An arginine on one of the target's helices is the most distinctive residue of this site, offering both a positive charge and a long stem for other side chains to rest against. The target is a DUF2750 domain-containing protein, possibly just one domain of it, and the binder is an 81-residue minibinder.

Target sequence: MSQSGSQAAAFFRDVRQGSVVWLVRDDNGSPTHLSADGTRSLPFWSTSPRAQRAAKIWGDGLRVESMPLDTWLDRVLPDAARDGLMIGINWSGARLVGWSFTPNEVLNRLSAAHTMP

Starting design: DDPFAGFEDAEDAIIELELNLHDFLGLASGAQRRRMRRLARRYKRRLRRAARRAKRRGISAAPALARILRRFFRGLQRILA

Here is the predicted structure of the unmutated complex.
Amino acid sequence: MSQSGSQAAAFFRDVRQGSVVWLVRDDNGSPTHLSADGTRSLPFWSTSPRAQRAAKIWGDGLRVESMPLDTWLDRVLPDAARDGLMIGINWSGARLVGWSFTPNEVLNRLSAAHTMP
Amino acid sequence: DDPFAGFEDAEDAIIELELNLHDFLGLASGAQRRRMRRLARRYKRRLRRAARRAKRRGISAAPALARILRRFFRGLQRILA
């Protein structure tokens, strides 16, 4: 299993257990990543320590925030889909690398995972 | 991109180690978790030693810390297999 694969598995497990999604932001919003193919990703984390590490790496002025999973599903994911944004999942490492999914892929993963051991 | 590249400080590398440990502990049995925790304790010491050695020599710690983190990650994969 790749590091990105283990990060993604941990995200879906942790958010189901904790019912909370973590993010980093300032007064201007959250940082995004623009990939070479022109898609833009909005990143999220499944635990506070992950988000705190990301805020430290990206620098001054960023703070860690959380929201209920239901709010994230009902508002953030639909808004991201309308804006053509991808969802970054548990990015880590000194350069904050990781997978991105479409909002629909995230919803499908959360729905399907209730049948896994 | 190498997810383990760019760490100059042992404590930052240890946080990365702990995030990887967390991910694998969620997939592991009780016996595998004990082995993973033992491996993590050993590798935290290795990370600290390597950072001290780089500081004494006046060189970047990043290559040594990346190598140690990669070996730790592969050790987790082996335990889980």
């Amino acid at each position: 299993m790749s590091q990105s694969g283990s990060q993604a598995a941990a995200f879906f497990r942790d958010v189901r257990q904790g019912s909370v999604v973590w993010l980093v932001r300032d007064d201007n919003g959250s940082p995004t990543h623009l990939s070479a193919d022109g898609t833009r990703s909005l990143p999220f984390w499944s635990t506070s320590p992950r988000a705190q590490r990301a805020a430290k790496i990206w620098g001054d002025g960023l703070r860690v925030e959380s929201m209920p999973l239901d709010t994230w599903l009902d508002r953030v994911l639909p808004d991201a889909a309308r804006d053509g944004l991808m969802i970054g999942i548990n990015w880590s490492g000194a350069r904050l690398v990781g997978w991105s999914f479409t909002p629909n892929e995230v919803l499908n993963r959360l729905s399907a995972a209730h049948t896994m051991p | 991109d190498d997810p383990f590249a760019g760490f100059e400080d042992a404590e930052d590398a240890i946080i990365e180690l702990e995030l990887n440990l967390h991910d694998f502990l969620g997939l592991a049995s009780g016996a595998q978790r004990r082995r993973m925790r033992r491996l993590a304790r050993r590798y935290k010491r290795r990370l600290r030693r390597a950072a001290r050695r780089a500081k004494r020599r006046g060189i970047s710690a990043a290559p040594a810390l990346a190598r140690i983190l990669r070996r730790f990650f592969r050790g987790l994969q082996r335990i889980l297999a």

That arginine is the target's R53. The binder's first helix runs past it and on toward the target's R50 and D14, while the binder's opening loop and third helix meet target loops. All structures and outcomes here are predictions, with no measured affinity behind them.

Step 1. What happens with a swap of F to E at position 7, in the binder's opening loop?

Result: The variant scores above the starting design. F7 rests on the target's G93 and A94, whereas E7 keeps the A94 contact, hydrogen bonds to that residue's backbone and forms a salt bridge with the target's R53. The binder's E16 also pairs with R53 now. These polar gains seem to outweigh a few losses elsewhere, and E7 is carried forward.

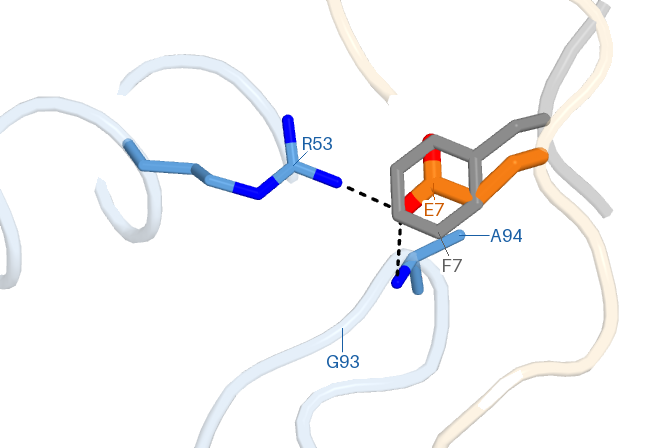
F to E at position 7, with the old side chain in gray, the new one in orange and target residues R53, G93 and A94 in blue. Throughout, dashed lines are the polar contacts of just the one model drawn; some don't hold up in repeat predictions, and the text doesn't count them.

Step 2. How does D to L at position 23, in the first helix, fare?

Result: It scores far below the best design so far. D23 touches the target's A10, hydrogen bonds through its backbone to R13 and forms a salt bridge with R50. With leucine, no reliable complex is predicted, plausibly because a hydrocarbon cannot answer the arginine's charge. D23 stays.

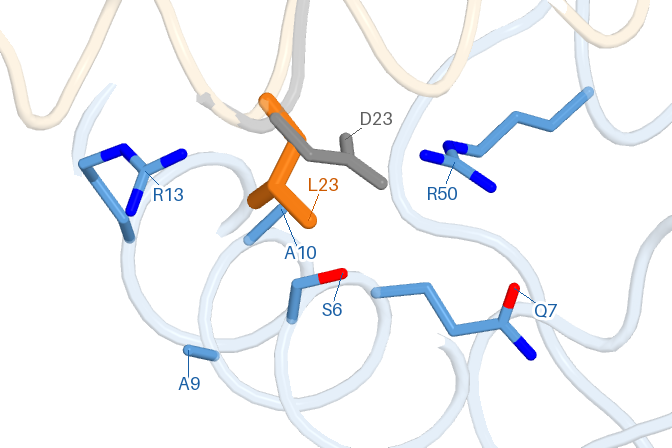
D to L at position 23, laid onto the earlier pose near target residues A10, R13 and R50.

Step 3. Back in the loop, what does E to W at position 7 do?

Result: Tryptophan scores below glutamate. Its ring lies against the target's R53, I57, G93 and A94, but E7's salt bridge and hydrogen bond are gone, as is the bridge from the binder's E16 to R53. Broader packing apparently does not repay the lost charge pairing, so E7 remains.

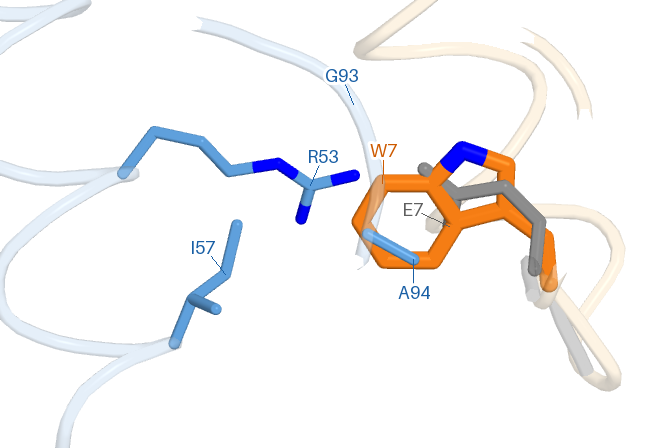
E to W at position 7, with target residues R53, I57, G93 and A94.

Step 4. What follows from D to N at position 1, the tip of the binder's chain?

Result: The design scores about level with the best so far. Either side chain only grazes the target's V97, which suggests that the charge here matters little. The swap is not kept.

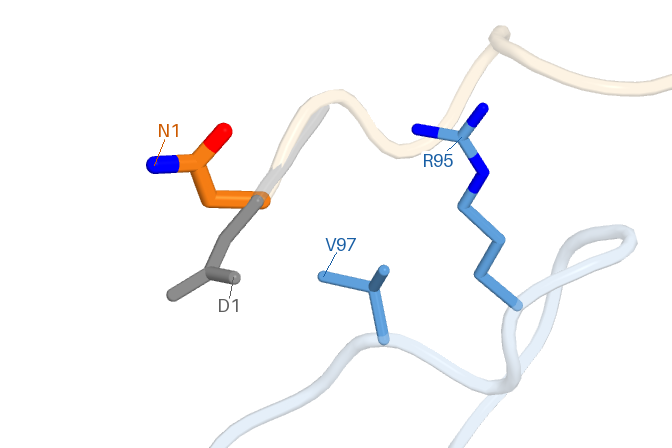
D to N at position 1, beside target residues R95 and V97.

Step 5. How does the first helix take D to K at position 23?

Result: This variant scores far below the best design so far and is set aside. It cannot be placed on the target with confidence. Lysine puts a positive charge where D23 pairs with the target's R50, probably turning attraction into repulsion.

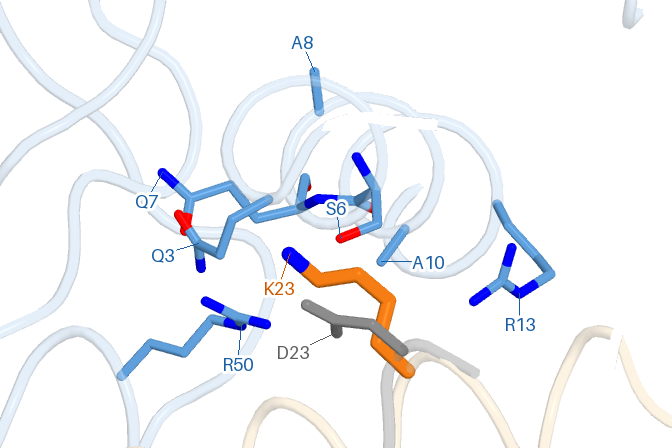
D to K at position 23, overlaid on the earlier pose with target residues A10, R13 and R50.

Step 6. And D to Y at position 23?

Result: Tyrosine also scores far below aspartate, which stays. No dependable binding arrangement is predicted. A hydroxyl can form hydrogen bonds, but it offers no negative charge to the target's R50, the likely shortcoming of leucine and lysine too.

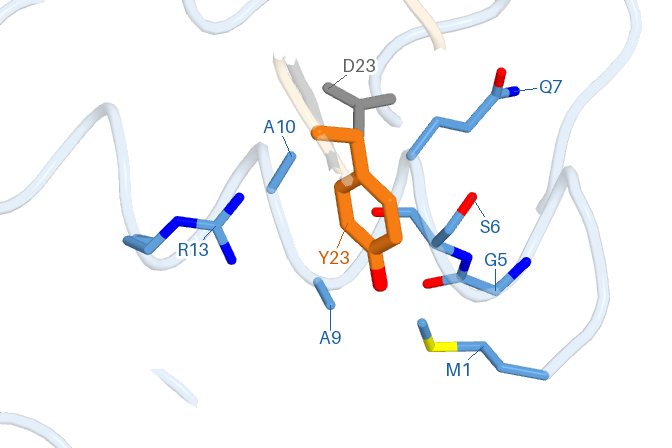
D to Y at position 23, laid onto the earlier pose beside target residues S6, A10 and R13.

Step 7. What comes of A to D at position 5, in the opening loop?

Result: The swap scores far below the best design so far and is dropped. A5 only brushes the target's A94 and R95, yet the aspartate variant has no trustworthy predicted placement. An acid near an arginine might look attractive, and the contacts do not explain the loss.

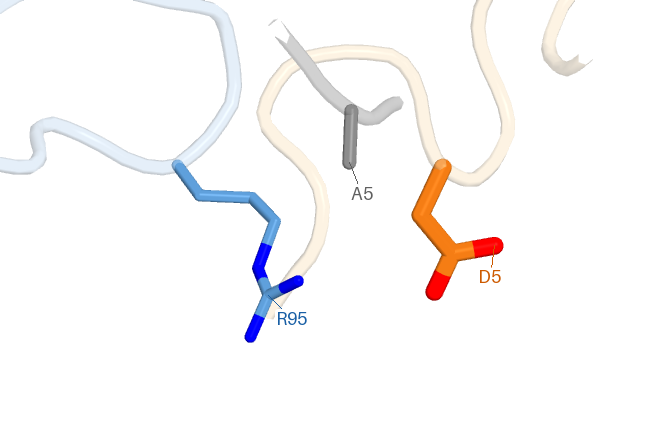
A to D at position 5, superimposed on the earlier pose next to target residue R95.

Step 8. Where does H to R at position 22, in the first helix, leave the design?

Result: It scores far below the best design so far, so H22 is retained. Histidine hydrogen bonds to the target's D14. Arginine could in principle pair with that acid, but the modelled complex becomes uncertain. Its greater length, or its charge near the target's R13, may be the trouble.

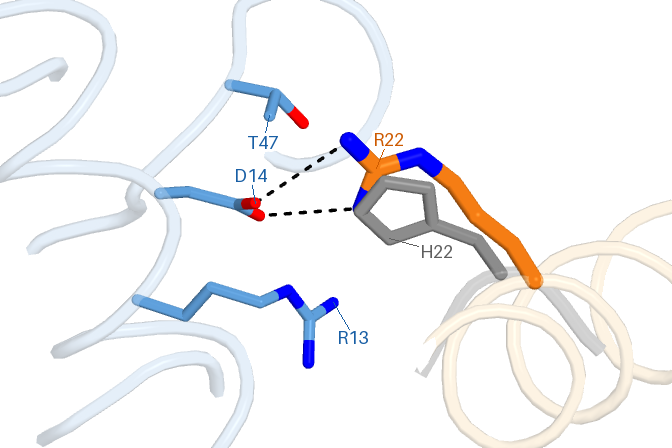
H to R at position 22, with target residues R13, D14 and T47.

Step 9. In the third helix, what is the effect of F to D at position 73?

Result: Aspartate scores far below phenylalanine and is not adopted. F73 lies against the target's S2 and Q3, and without it no convincing complex emerges. A small charged group probably cannot replace the ring's packing, and it may also unsettle the binder's own fold.

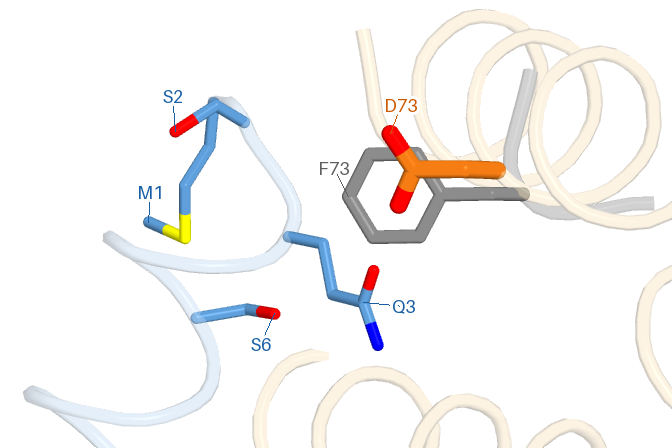
F to D at position 73, near target residues M1, S2, Q3 and S6.

Step 10. How does G to W at position 26, late in the first helix, turn out?

Result: The variant scores far below the best design so far, and G26 stays. Glycine makes only glancing contact with the target's R13, while tryptophan leaves the binder's position unresolved. There may be no room for so large a ring.

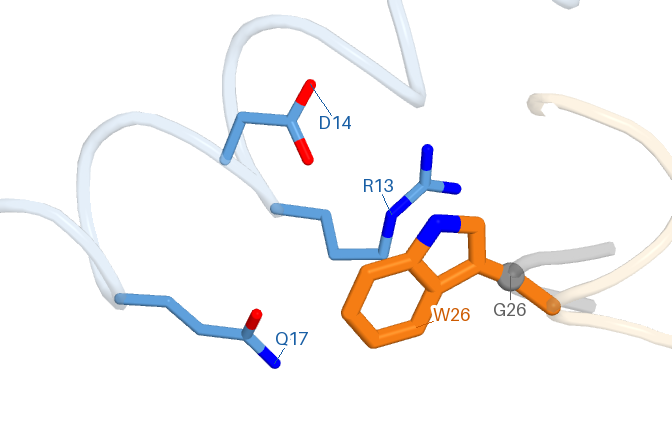
G to W at position 26, with target residues R13, D14 and Q17.

Step 11. What about E to F at position 16, in the same helix?

Result: With phenylalanine the design scores far below the best so far. E16 forms a salt bridge with the target's R53, touches S92 and G93, and hydrogen bonds to the G93 backbone. A phenyl ring can make neither polar link, which likely explains why no reliable complex is predicted. E16 is kept.

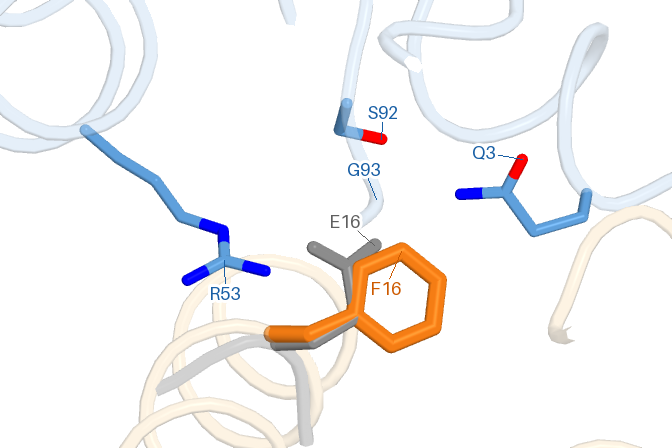
E to F at position 16, laid onto the earlier pose among target residues Q3, R53, S92 and G93.

Step 12. What does D to T at position 9, in the loop leading into the first helix, do?

Result: It scores above the best design so far, and T9 is carried forward. Neither residue holds a lasting contact with the target. Elsewhere, the binder's D1 and L27 gain contact with the target's V97 and R13, respectively, while the binder's D12 loses its salt bridge to R53 and E16 its packing against G93. The benefit may be indirect, through the shape of the loop, but these mixed changes do not settle the cause.

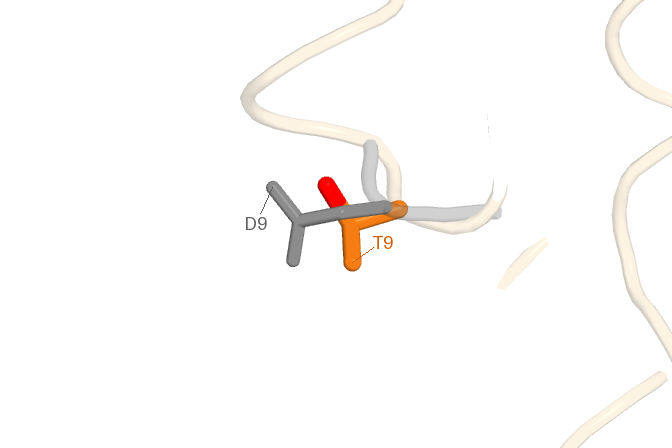
D to T at position 9, with no target residue close enough to be drawn.

Step 13. How does the opening loop respond to P to F at position 3?

Result: The swap scores far below the best design so far and is discarded. P3 sits against the target's Q3 and V97, whereas the phenylalanine variant cannot be positioned with any certainty. Proline is compact and restricts the backbone, and either property could matter here.

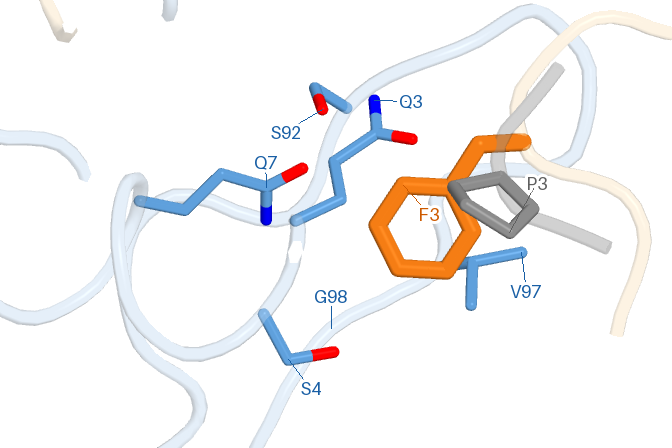
P to F at position 3, with target residues including Q3, S92 and V97.

Step 14. With T9 now in place, how does D to Y at position 23 fare?

Result: Once again it scores far below the best design so far. D23 still pairs with the target's R50, and tyrosine again yields no dependable complex. The loop swap does not seem to ease the need for this acid, which stays.

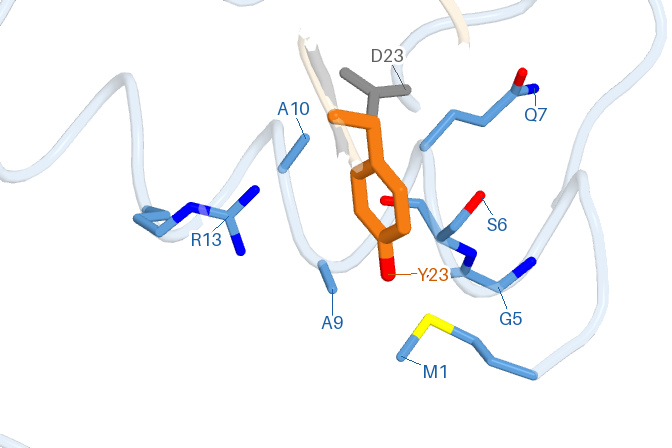
D to Y at position 23, overlaid on the earlier pose near target residues S6, Q7, A10 and R13.

Step 15. What comes of L to F at position 19, midway along the first helix?

Result: Phenylalanine scores far above the best design so far and is carried forward. L19 touches only R50 on the target, while F19 reaches P49, R50 and R53. The binder's D12 and E16 also settle against R53, although E16 gives up a hydrogen bond to the target's S92. A flat aromatic ring suits proline rings and arginine side chains, so a better fit to this patch is the likely reason.

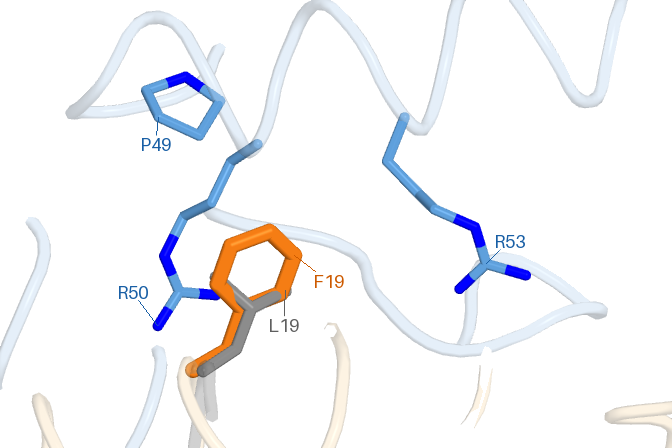
L to F at position 19, with target residues P49, R50 and R53.

Step 16. In this new setting, what happens with E to Y at position 7?

Result: The variant scores far below the best design so far. Y7 lies against the target's G93 and A94 and hydrogen bonds to their backbones, but the salt bridges from the binder's E7 and E16 to R53 both disappear. As with tryptophan, contact with the target's loop seems a poor substitute for charge pairing. E7 remains.

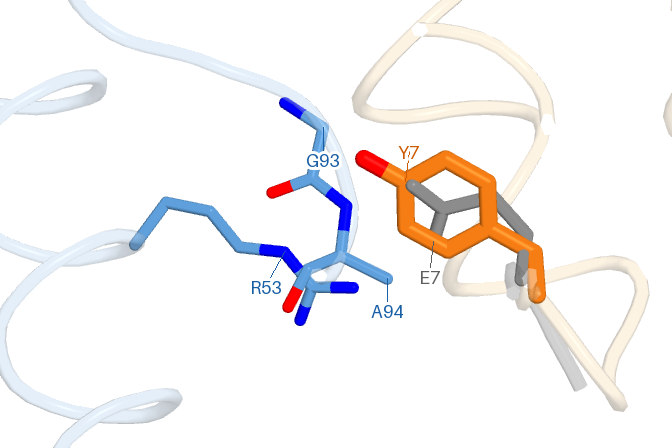
E to Y at position 7, beside target residues R53, G93 and A94.

Step 17. And E to K at position 7?

Result: Lysine scores far below glutamate and is not kept. The prediction no longer settles on a credible complex. Reversing the charge removes the salt bridge to the target's R53 and probably repels that arginine.

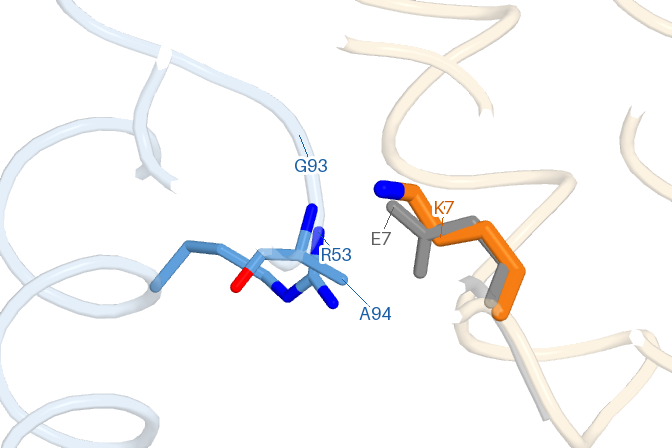
E to K at position 7, laid onto the earlier pose with target residues R53, G93 and A94.

Step 18. What is the effect of F to K at position 19, in the first helix?

Result: This swap scores far below the best design so far, so F19 stays. The ring that covers the target's P49, R50 and R53 is gone, and the binder's placement becomes doubtful. A flexible, positive side chain beside two arginines is likely a mismatch in both shape and charge.

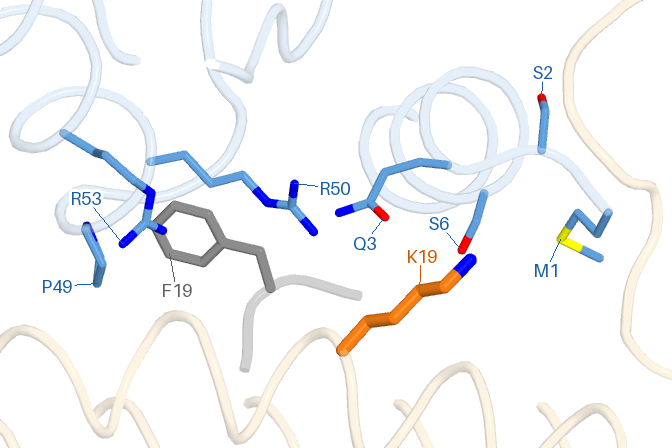
F to K at position 19, with target residues including P49, R50 and R53.

The best design overall carries F to E at position 7, D to T at position 9 and L to F at position 19. It scores far above the starting design, and its interface is predicted with confidence.

Final design: DDPFAGEETAEDAIIELEFNLHDFLGLASGAQRRRMRRLARRYKRRLRRAARRAKRRGISAAPALARILRRFFRGLQRILA

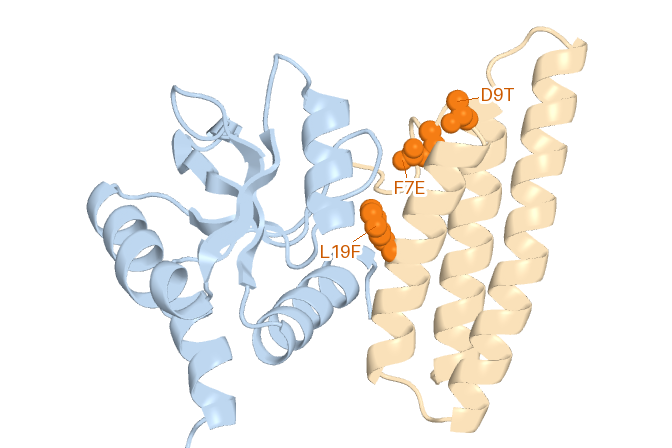
The whole final complex, with the target in pale blue, the binder in pale orange and the side chains that differ from the start as orange spheres.

The predictions favor a binder that meets the target's R50 and R53 with acids and an aromatic ring. Glutamates at binder positions 7 and 16 pair with R53 while hydrogen bonding to the backbone of the neighbouring target loop. Aspartate at position 23 pairs with R50, and phenylalanine at position 19 lies across both arginines and P49. In the final model the binder's D12 also pairs with the target's R53 and K56, though no swap tests it.

Around this centre, the predictions favor keeping the binder's H22 for its hydrogen bond to the target's D14, P3 and F73 for packing near the start of the target's chain, and small residues at positions 5 and 26. Threonine is preferred to aspartate at position 9 for reasons that remain unclear. Each of these preferences rests on a single alternative. For predicted binding, the things to avoid are positive side chains facing the target's arginines, neutral replacements for the acids at positions 7, 16 and 23, and bulky rings at positions 3 and 26. Extra negative charge is no general remedy, since aspartate is strongly disfavored at positions 5 and 73.